How does an antibody grip a surface that mixes aromatic rings with long, positively charged side chains? Rings favor close nonpolar company, while charges need water or a polar partner. Our target, the tail component gp10 of bacteriophage HK97, presents both. All structures and outcomes here are computed predictions, untested by experiment.

Target: MTDCAKVFETALAAGNAALEAAKPTPMTVVGGGERYFVSEGACGFAWVAFKGNTKFGRWAKKVGVARAAYPTGMQYWVSQGGQSVDRKEAFARAFAAVLNSNGIEAYANYRMD

Starting antibody Fv: VH: QVQLVQSGAEVKKPGSSVKVSCKASGGTFKKYDISWVRQAPGQGLEWMGWIFVFDGMTNYAQKFQGRVIITADESSNTAYMELNSLKSEDTAVYYCAKWEAVDDDDDPSDVSEVREIWGQGTMVTVSS VL: DIVLTQTPLSLPVSLGDQASISCRSSQSLLNSFGVNVLHWYLQKPGQSPKLLIYKASDRASGVPDRFSGSGSGTDFTLKISRVEAEDLGVYFCSQSLDFLSITFGAGTKLELK

Predicted complex (target, then binder):
Amino acid sequence: MTDCAKVFETALAAGNAALEAAKPTPMTVVGGGERYFVSEGACGFAWVAFKGNTKFGRWAKKVGVARAAYPTGMQYWVSQGGQSVDRKEAFARAFAAVLNSNGIEAYANYRMD
Amino acid sequence: QVQLVQSGAEVKKPGSSVKVSCKASGGTFKKYDISWVRQAPGQGLEWMGWIFVFDGMTNYAQKFQGRVIITADESSNTAYMELNSLKSEDTAVYYCAKWEAVDDDDDPSDVSEVREIWGQGTMVTVSS
Amino acid sequence: DIVLTQTPLSLPVSLGDQASISCRSSQSLLNSFGVNVLHWYLQKPGQSPKLLIYKASDRASGVPDRFSGSGSGTDFTLKISRVEAEDLGVYFCSQSLDFLSITFGAGTKLELK
């Protein structure tokens, strides 16, 4: 039981470190005849999908740190990194890597807004 | 038993807004995922977005991005869907739904059973 | 967006008939875990949708075994072995592979001849 919380804390720490180290691809946005430089790159979402029928999955659902995916599985949605999809993806990949290293099948996902 | 009870029918003018409530009873509201789905008369179903009550995270369908706001109030166990800048094509029945697998506390062997709970629907009519 | 195409749109039957409804997806509905995230609903007049089948072939709680789902990837079928009066209504397929763009088929009305 405490092992699941430690894995989750380790995954968060890895995710935050990767998020902070990320180097988003800058972009220029044109609006109203003006040009705007966006150093943080494109907006988007990221999440980590992991199996819900595992000790970790049941723990995560019970304590409410991740949402249930329909119809099965669990998702941790990255709230960190503001709007930057590049930072959120970096978080999700590092988070998922920690889960996989602890025997929890997990996949990082992202989508540009 | 989880139940979702929605607010009553509304008639709205074009350009106005509507806010439909979805009150939950049973279960632990903070752990809910609440989705909103609409259905125009005689038409199919159209997903609008969801909210994860635990942290207030929302995701909206692209079609509604910028017009829809989904919120939750833990003190009243109520989720809300607000749709702005209403048009006649927004005339529909609006449903809230909770889509969740349910674990048995003492028997994890059968993998969570899927449970879907739908509200009764709220008719929103947009007419001039 | 993942497009779901249902056929037929109207299916007249007599009670006791076998009924078959097709749902074709514009792309594969297998997720990272190898699960087909395709579901079937029945909606009776004046009611909210009710889940019948999830993950292509698993019956929801309380659904009679005369309902069966099959298929994988892009092509899916719902069968009713012996239609009863309570089975009349509109059947929808739905996909939840893309959590940012959940979509539904247009529906198949199962009605008496």
């Amino acid at each position: 039981m405490t092992d699941c919380a430690k894995v989750f804390e380790t995954a968060l720490a890895a995710g935050n470190a990767a998020l902070e180290a990320a180097k988003p691809t800058p972009m220029t946005v044109v609006g109203g005849g003006e040009r705007y430089f966006v150093s943080e790159g494109a907006c988007g979402f990221a999440w980590v999908a992991f199996k819900g029928n595992t000790k970790f999955g049941r723990w995560a659902k019970k304590v409410g740190v991740a949402r249930a995916a329909y119809p099965t599985g669990m998702q941790y949605w990255v709230s960190q990194g503001g709007q930057s999809v590049d930072r959120k993806e970096a978080f999700a990949r590092a988070f998922a890597a920690v889960l996989n290293s602890n025997g929890i099948e997990a996949y990082a996902n992202y989508r540009m807004d | 038993q989880v139940q979702l009870v929605q607010s009553g029918a509304e008639v709205k003018k074009p350009g106005s807004s509507v806010k439909v409530s979805c009150k939950a009873s049973g279960g632990t509201f903070k752990k809910y995922d609440i989705s909103w789905v609409r259905q125009a008369p005689g038409q199919g179903l159209e997903w609008m977005g969801w909210i994860f009550v635990f942290d207030g995270m929302t995701n909206y369908a692209q079609k509604f991005q910028g017009r829809v706001i989904i919120t939750a109030d833990e003190s009243s166990n109520t989720a809300y869907m607000e749709l702005n800048s209403l048009k006649s094509e927004d005339t529909a029945v609006y449903y809230c739904a909770k889509w969740e697998a349910v674990d048995d506390d003492d028997d994890p062997s059968d993998v969570s059973e899927v449970r879907e709970i739908w509200g009764q629907g709220t008719m929103v009519t947009v007419s001039s | 967006d993942i497009v779901l195409t249902q056929t037929p749109l109207s299916l007249p039957v007599s009670l006791g008939d076998q009924a078959s409804i097709s749902c074709r997806s514009s792309q594969s509905l297998l997720n990272s875990f190898g699960v087909n995230v395709l579901h079937w609903y029945l909606q009776k007049p004046g009611q909210s949708p009710k889940l019948l089948i999830y993950k292509a072939s698993d019956r929801a709680s309380g659904v009679p075994d005369r309902f069966s789902g099959s298929g994988s990837g892009t092509d899916f079928t719902l069968k009713i072995s012996r239609v009863e009066a309570e089975d009349l209504g509109v059947y929808f397929c739905s996909q939840s592979l893309d959590f940012l763009s959940i979509t539904f088929g247009a529906g198949t009305k199962l009605e008496l001849k």

Binder residues are marked HC (heavy chain) or LC (light chain), and unmarked residues belong to the target. Numbering is sequential along each chain. Each mutant is built on, and compared with, the current lead, initially the starting design.

## A larger ring, a shorter acid

Problem: Is predicted binding worse or better with HC F52W/E116D?

Solution: Neither; it is about unchanged, and the lead stays. In CDR-H2, HC Trp52 lies against Ala66 and Arg67, as the phenylalanine did. In CDR-H3, HC Glu116 touched and hydrogen-bonded to Tyr70, while the shorter aspartate makes no lasting contact. That bond may be dispensable, or the larger ring may offset its loss.

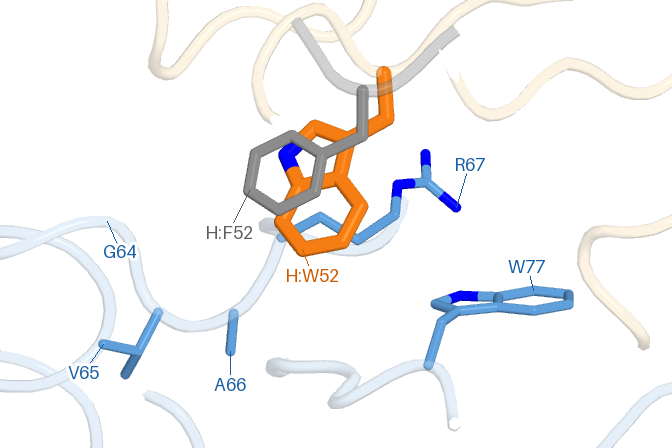
HC F52W near Ala66, Arg67 and Trp77, with the old side chain gray, the new one orange and target residues blue. Only one of the repeated predictions is pictured each time, with dashes for its possible hydrogen bonds; only those that persist from model to model count as bonds in the text.

## Proline in CDR-L3

Problem: How is the LC L100P mutant predicted to fare?

Solution: It fares better and becomes the current lead. LC Leu100 touched Phe45, Trp47, Trp77 and Arg111, and proline keeps only Trp77. HC Asp33 also loses its salt bridge to Arg67, and HC Trp50 leaves Trp77. However, LC Phe99 gains a backbone hydrogen bond to Gln75. Proline restricts the backbone, so a better-set loop may outweigh the lost contacts.

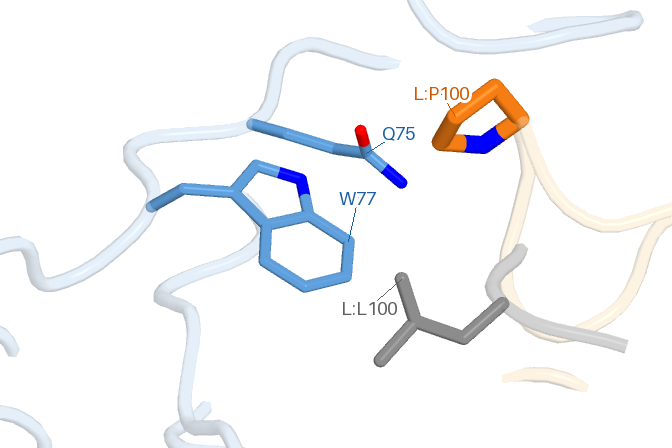
LC L100P beside Gln75 and Trp77, with the old binder overlaid on the new pose.

## A tyrosine and an amide

Problem: Should we expect HC E113Y with LC S32N to alter binding?

Solution: Yes, for the better in the prediction, and both changes carry forward. Like the serine, LC Asn32 in CDR-L1 rests against Tyr107, but its longer amide also hydrogen-bonds to Asn109. LC Ser96 gains side contact with Tyr70. HC position 113 has no persistent target contact before or after. The new bond is a plausible cause, though neither change is tested alone.

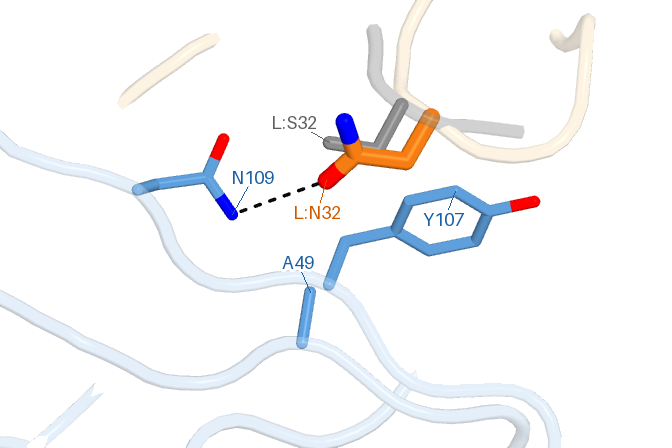
LC S32N with Ala49, Tyr107 and Asn109.

## Three aromatics and an acid

Problem: Does HC W50K/D105G with LC F33N/F99Y raise predicted affinity?

Solution: No, it falls sharply, and the lead stays. In the lead, HC Trp50 meets Arg67, HC Asp105 grazes Arg58, and LC Phe99 contacts Ala69, Tyr70 and Gln75. LC Phe33 nestles among Ala49, Phe50, Lys51, Glu105 and Tyr107. The mutant cannot be placed reliably. Removing that ring, or putting lysine near Arg67, could be costly, but we cannot separate the causes.

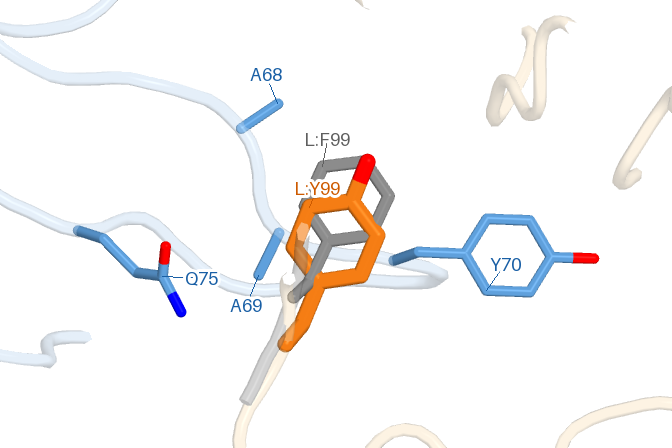
LC F99Y with Ala69, Tyr70 and Gln75.

## Changes in CDR-H3 and CDR-L1

Problem: Is HC D105E/P108L with LC F33N/H39F a stronger predicted binder?

Solution: No, it is far weaker and is dropped. Again no trustworthy binding mode emerges. LC His39 had touched Tyr70 and Pro71, whereas HC Asp105 only brushed Arg58 and HC Pro108 had no stable contact. LC F33N recurs from the previous mutant, which makes it a suspect without proving the case.

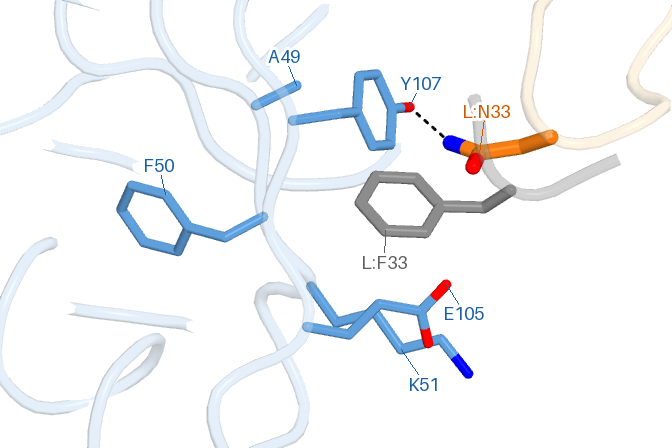
LC F33N with Ala49, Phe50, Lys51, Glu105 and Tyr107.

## Tyrosine in CDR-L2

Problem: Is modelled binding worse or better with LC K55Y?

Solution: Far worse, so the lysine stays. Tyrosine keeps its contacts with Pro71 and Thr72 and adds hydrogen bonds to the side chain and backbone of Thr72. Other contacts appear, but HC Val114 loses Tyr70 and LC Val37 loses Pro71. Perhaps the rigid ring disturbs the fit around this target loop; extra hydrogen bonds do not guarantee a gain.

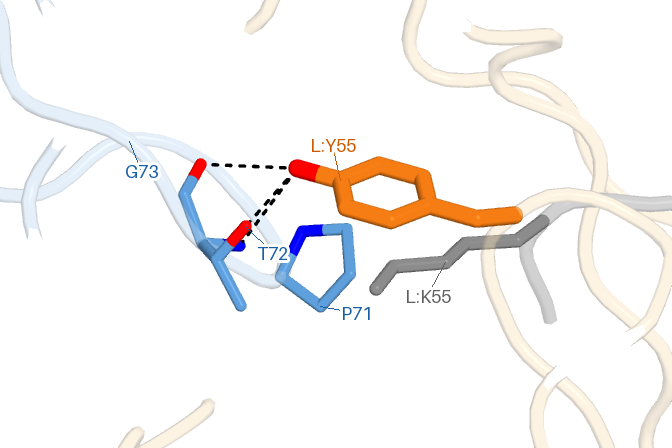
LC K55Y beside Pro71, Thr72 and Gly73.

## Trading ring and acid

Problem: How does HC D105F with LC F33D fare in the prediction?

Solution: It fares far worse, and the lead stands. HC Phe105 leans on Arg58, which the aspartate only skimmed. LC Asp33 retains just Lys51 from the ring's former neighbors, and LC Asn32 loses its bond to Asn109. A small, charged side chain probably cannot cover this largely nonpolar patch, though the HC change may contribute.

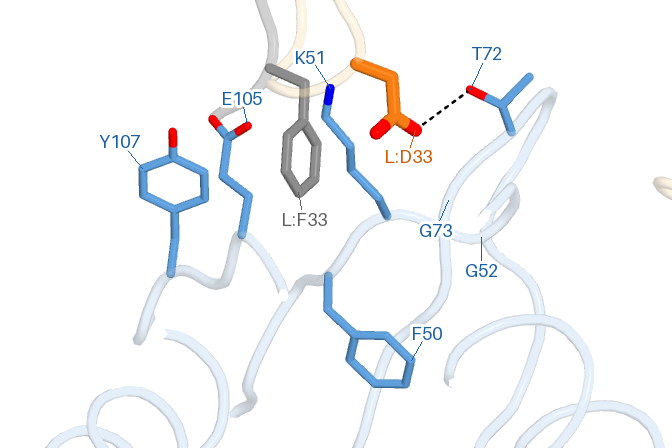
LC F33D with Phe50, Lys51, Glu105 and Tyr107.

## Isoleucine in CDR-H1

Problem: Should we expect HC T28I to leave binding intact?

Solution: Yes, the prediction is about the same, and the lead is kept. Neither side chain holds a contact with the target, so the added nonpolar surface presumably has nothing to meet.

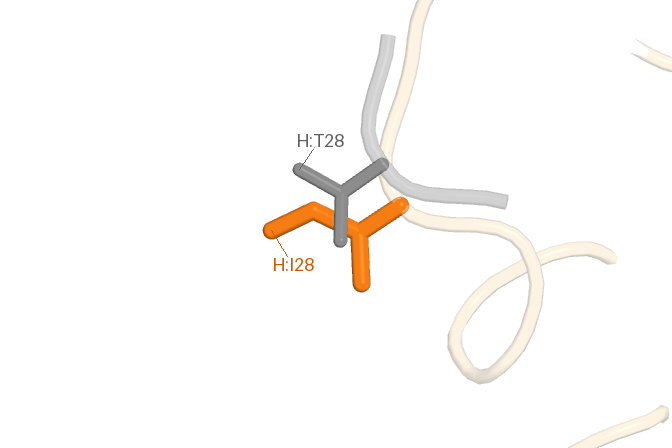
HC T28I, with no target residue near enough to draw.

## Two longer side chains

Problem: Does HC A101E with LC N32M improve computed affinity?

Solution: No, it drops greatly, and neither change is kept. HC Ala101 touched Pro71; glutamate does too, adding hydrogen bonds with Lys61 and Thr72. LC Met32 contacts Ala49 and Tyr107 but gives up the bond to Asn109, and LC Asp98 leaves Trp47. Those losses, or the cost of burying a charge, may outweigh the gains.

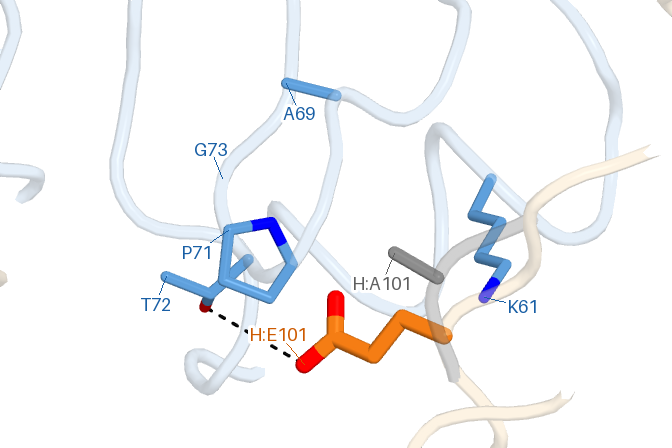
HC A101E among Lys61, Pro71 and Thr72.

## An acid in CDR-L3

Problem: Is LC S96E a stronger binder in the model?

Solution: No, it is weaker, and serine stays. Its hydroxyl hydrogen-bonded to the backbone of Tyr70. Glutamate still touches Tyr70 but loses that bond, and the binder shifts. HC Asp33 regains its salt bridge to Arg67, while HC Glu116 loses its bond to Tyr70 and LC Phe99 leaves Ala69. This spot seems to suit a small hydrogen-bond donor.

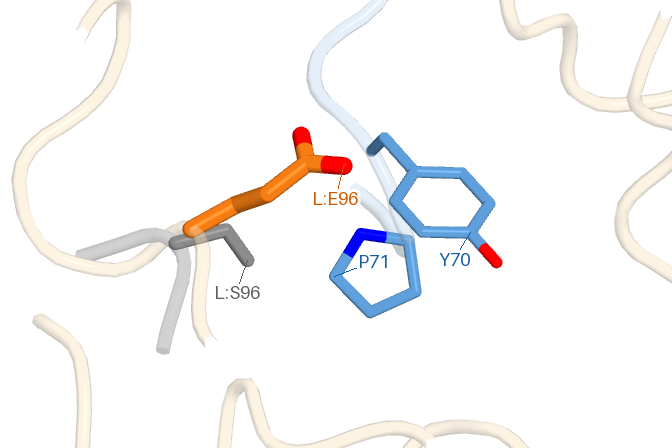
LC S96E beside Tyr70 and Pro71.

## Serine and tryptophan

Problem: Is predicted binding worse or better with HC E116S and LC F33W?

Solution: Worse, so the lead holds. HC Ser116 scarcely reaches Tyr70 and lacks the glutamate's hydrogen bond. LC Trp33 keeps the phenylalanine's contacts except Glu105. Since the earlier mutant with HC Asp116 lost the Tyr70 bond without evident cost, the bulkier ring may matter, but either change could be responsible.

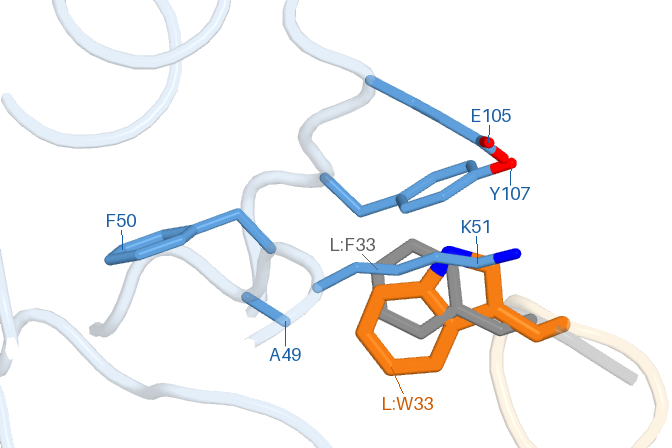
LC F33W with Ala49, Phe50, Lys51, Glu105 and Tyr107.

## Shifting the charge

Problem: How is HC W50M/S109G/D110R with LC D98N predicted to fare?

Solution: It fares better and becomes the current lead. HC Met50 gives up the tryptophan's contact with Arg67, and HC positions 109 and 110 have no lasting contact before or after. LC Asn98 stays against Trp47 but loses the salt bridge to Arg111. The contacts do not explain the gain, and no single change can take credit.

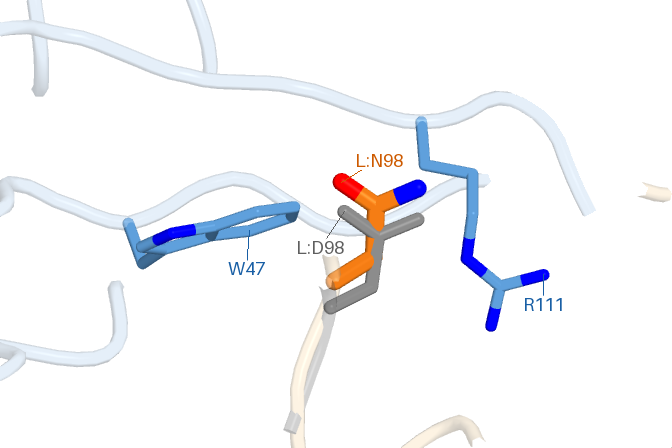
LC D98N with Trp47 and Arg111.

## Aspartate in CDR-L1

Problem: Should we expect LC F33D alone to alter binding?

Solution: Yes, it is predicted to be much worse, and phenylalanine stays. Without the ring against Ala49, Phe50, Lys51, Glu105 and Tyr107, the model finds no reliable placement. This isolates the position and supports our suspicion that it needs nonpolar bulk.

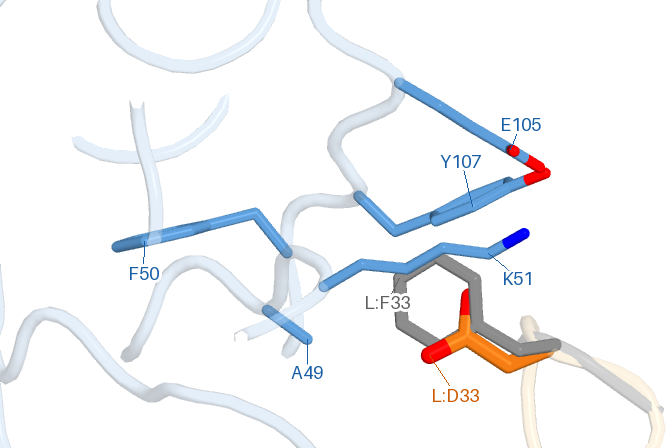
LC F33D with Ala49, Phe50, Lys51, Glu105 and Tyr107, the mutant overlaid on the earlier design's pose.

## An extra methylene

Problem: Does LC V37I raise predicted affinity?

Solution: No, it is about unchanged, and valine stays. Both branched side chains sit against Pro71, so either seems adequate, although LC Ser96 loses its side contact with Tyr70.

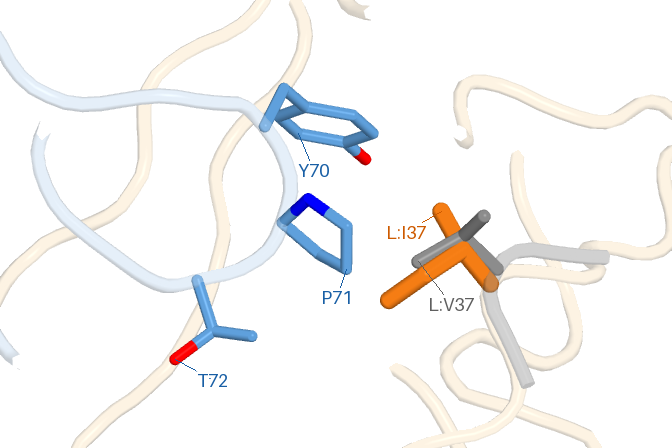
LC V37I near Tyr70, Pro71 and Thr72.

## What the target asks for

The best design carries HC W50M/S109G/D110R/E113Y and LC S32N/D98N/L100P. It is predicted to bind far better than the start, with a confidently modelled interface.

Final design: VH: QVQLVQSGAEVKKPGSSVKVSCKASGGTFKKYDISWVRQAPGQGLEWMGMIFVFDGMTNYAQKFQGRVIITADESSNTAYMELNSLKSEDTAVYYCAKWEAVDDDDDPGRVSYVREIWGQGTMVTVSS VL: DIVLTQTPLSLPVSLGDQASISCRSSQSLLNNFGVNVLHWYLQKPGQSPKLLIYKASDRASGVPDRFSGSGSGTDFTLKISRVEAEDLGVYFCSQSLNFPSITFGAGTKLELK

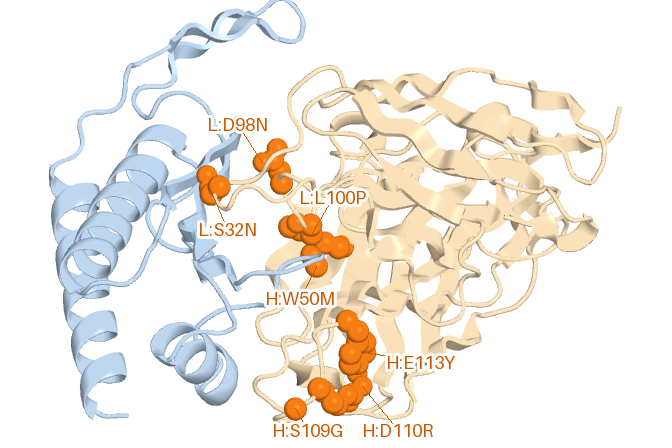
The final complex, with the target pale blue, the binder pale orange and side chains that differ from the start as orange spheres.

The predictions favor phenylalanine at LC 33, covering the patch around Phe50 and Tyr107, and proline at LC 100 against Trp77. With less certainty, they favor an amide at LC 32 to reach Asn109.

Around Tyr70 and Pro71, they favor a small hydroxyl at LC 96, lysine over tyrosine at LC 55, and valine or isoleucine at LC 37. HC Trp99, Ala101, Val114 and Glu116, with LC His39 and Phe99, complete that enclosure, though none is tested alone.

The predictions argue against small polar or acidic residues at LC 33, glutamate at LC 96, and judging a change by its added bonds: two improved mutants each gave up a salt bridge.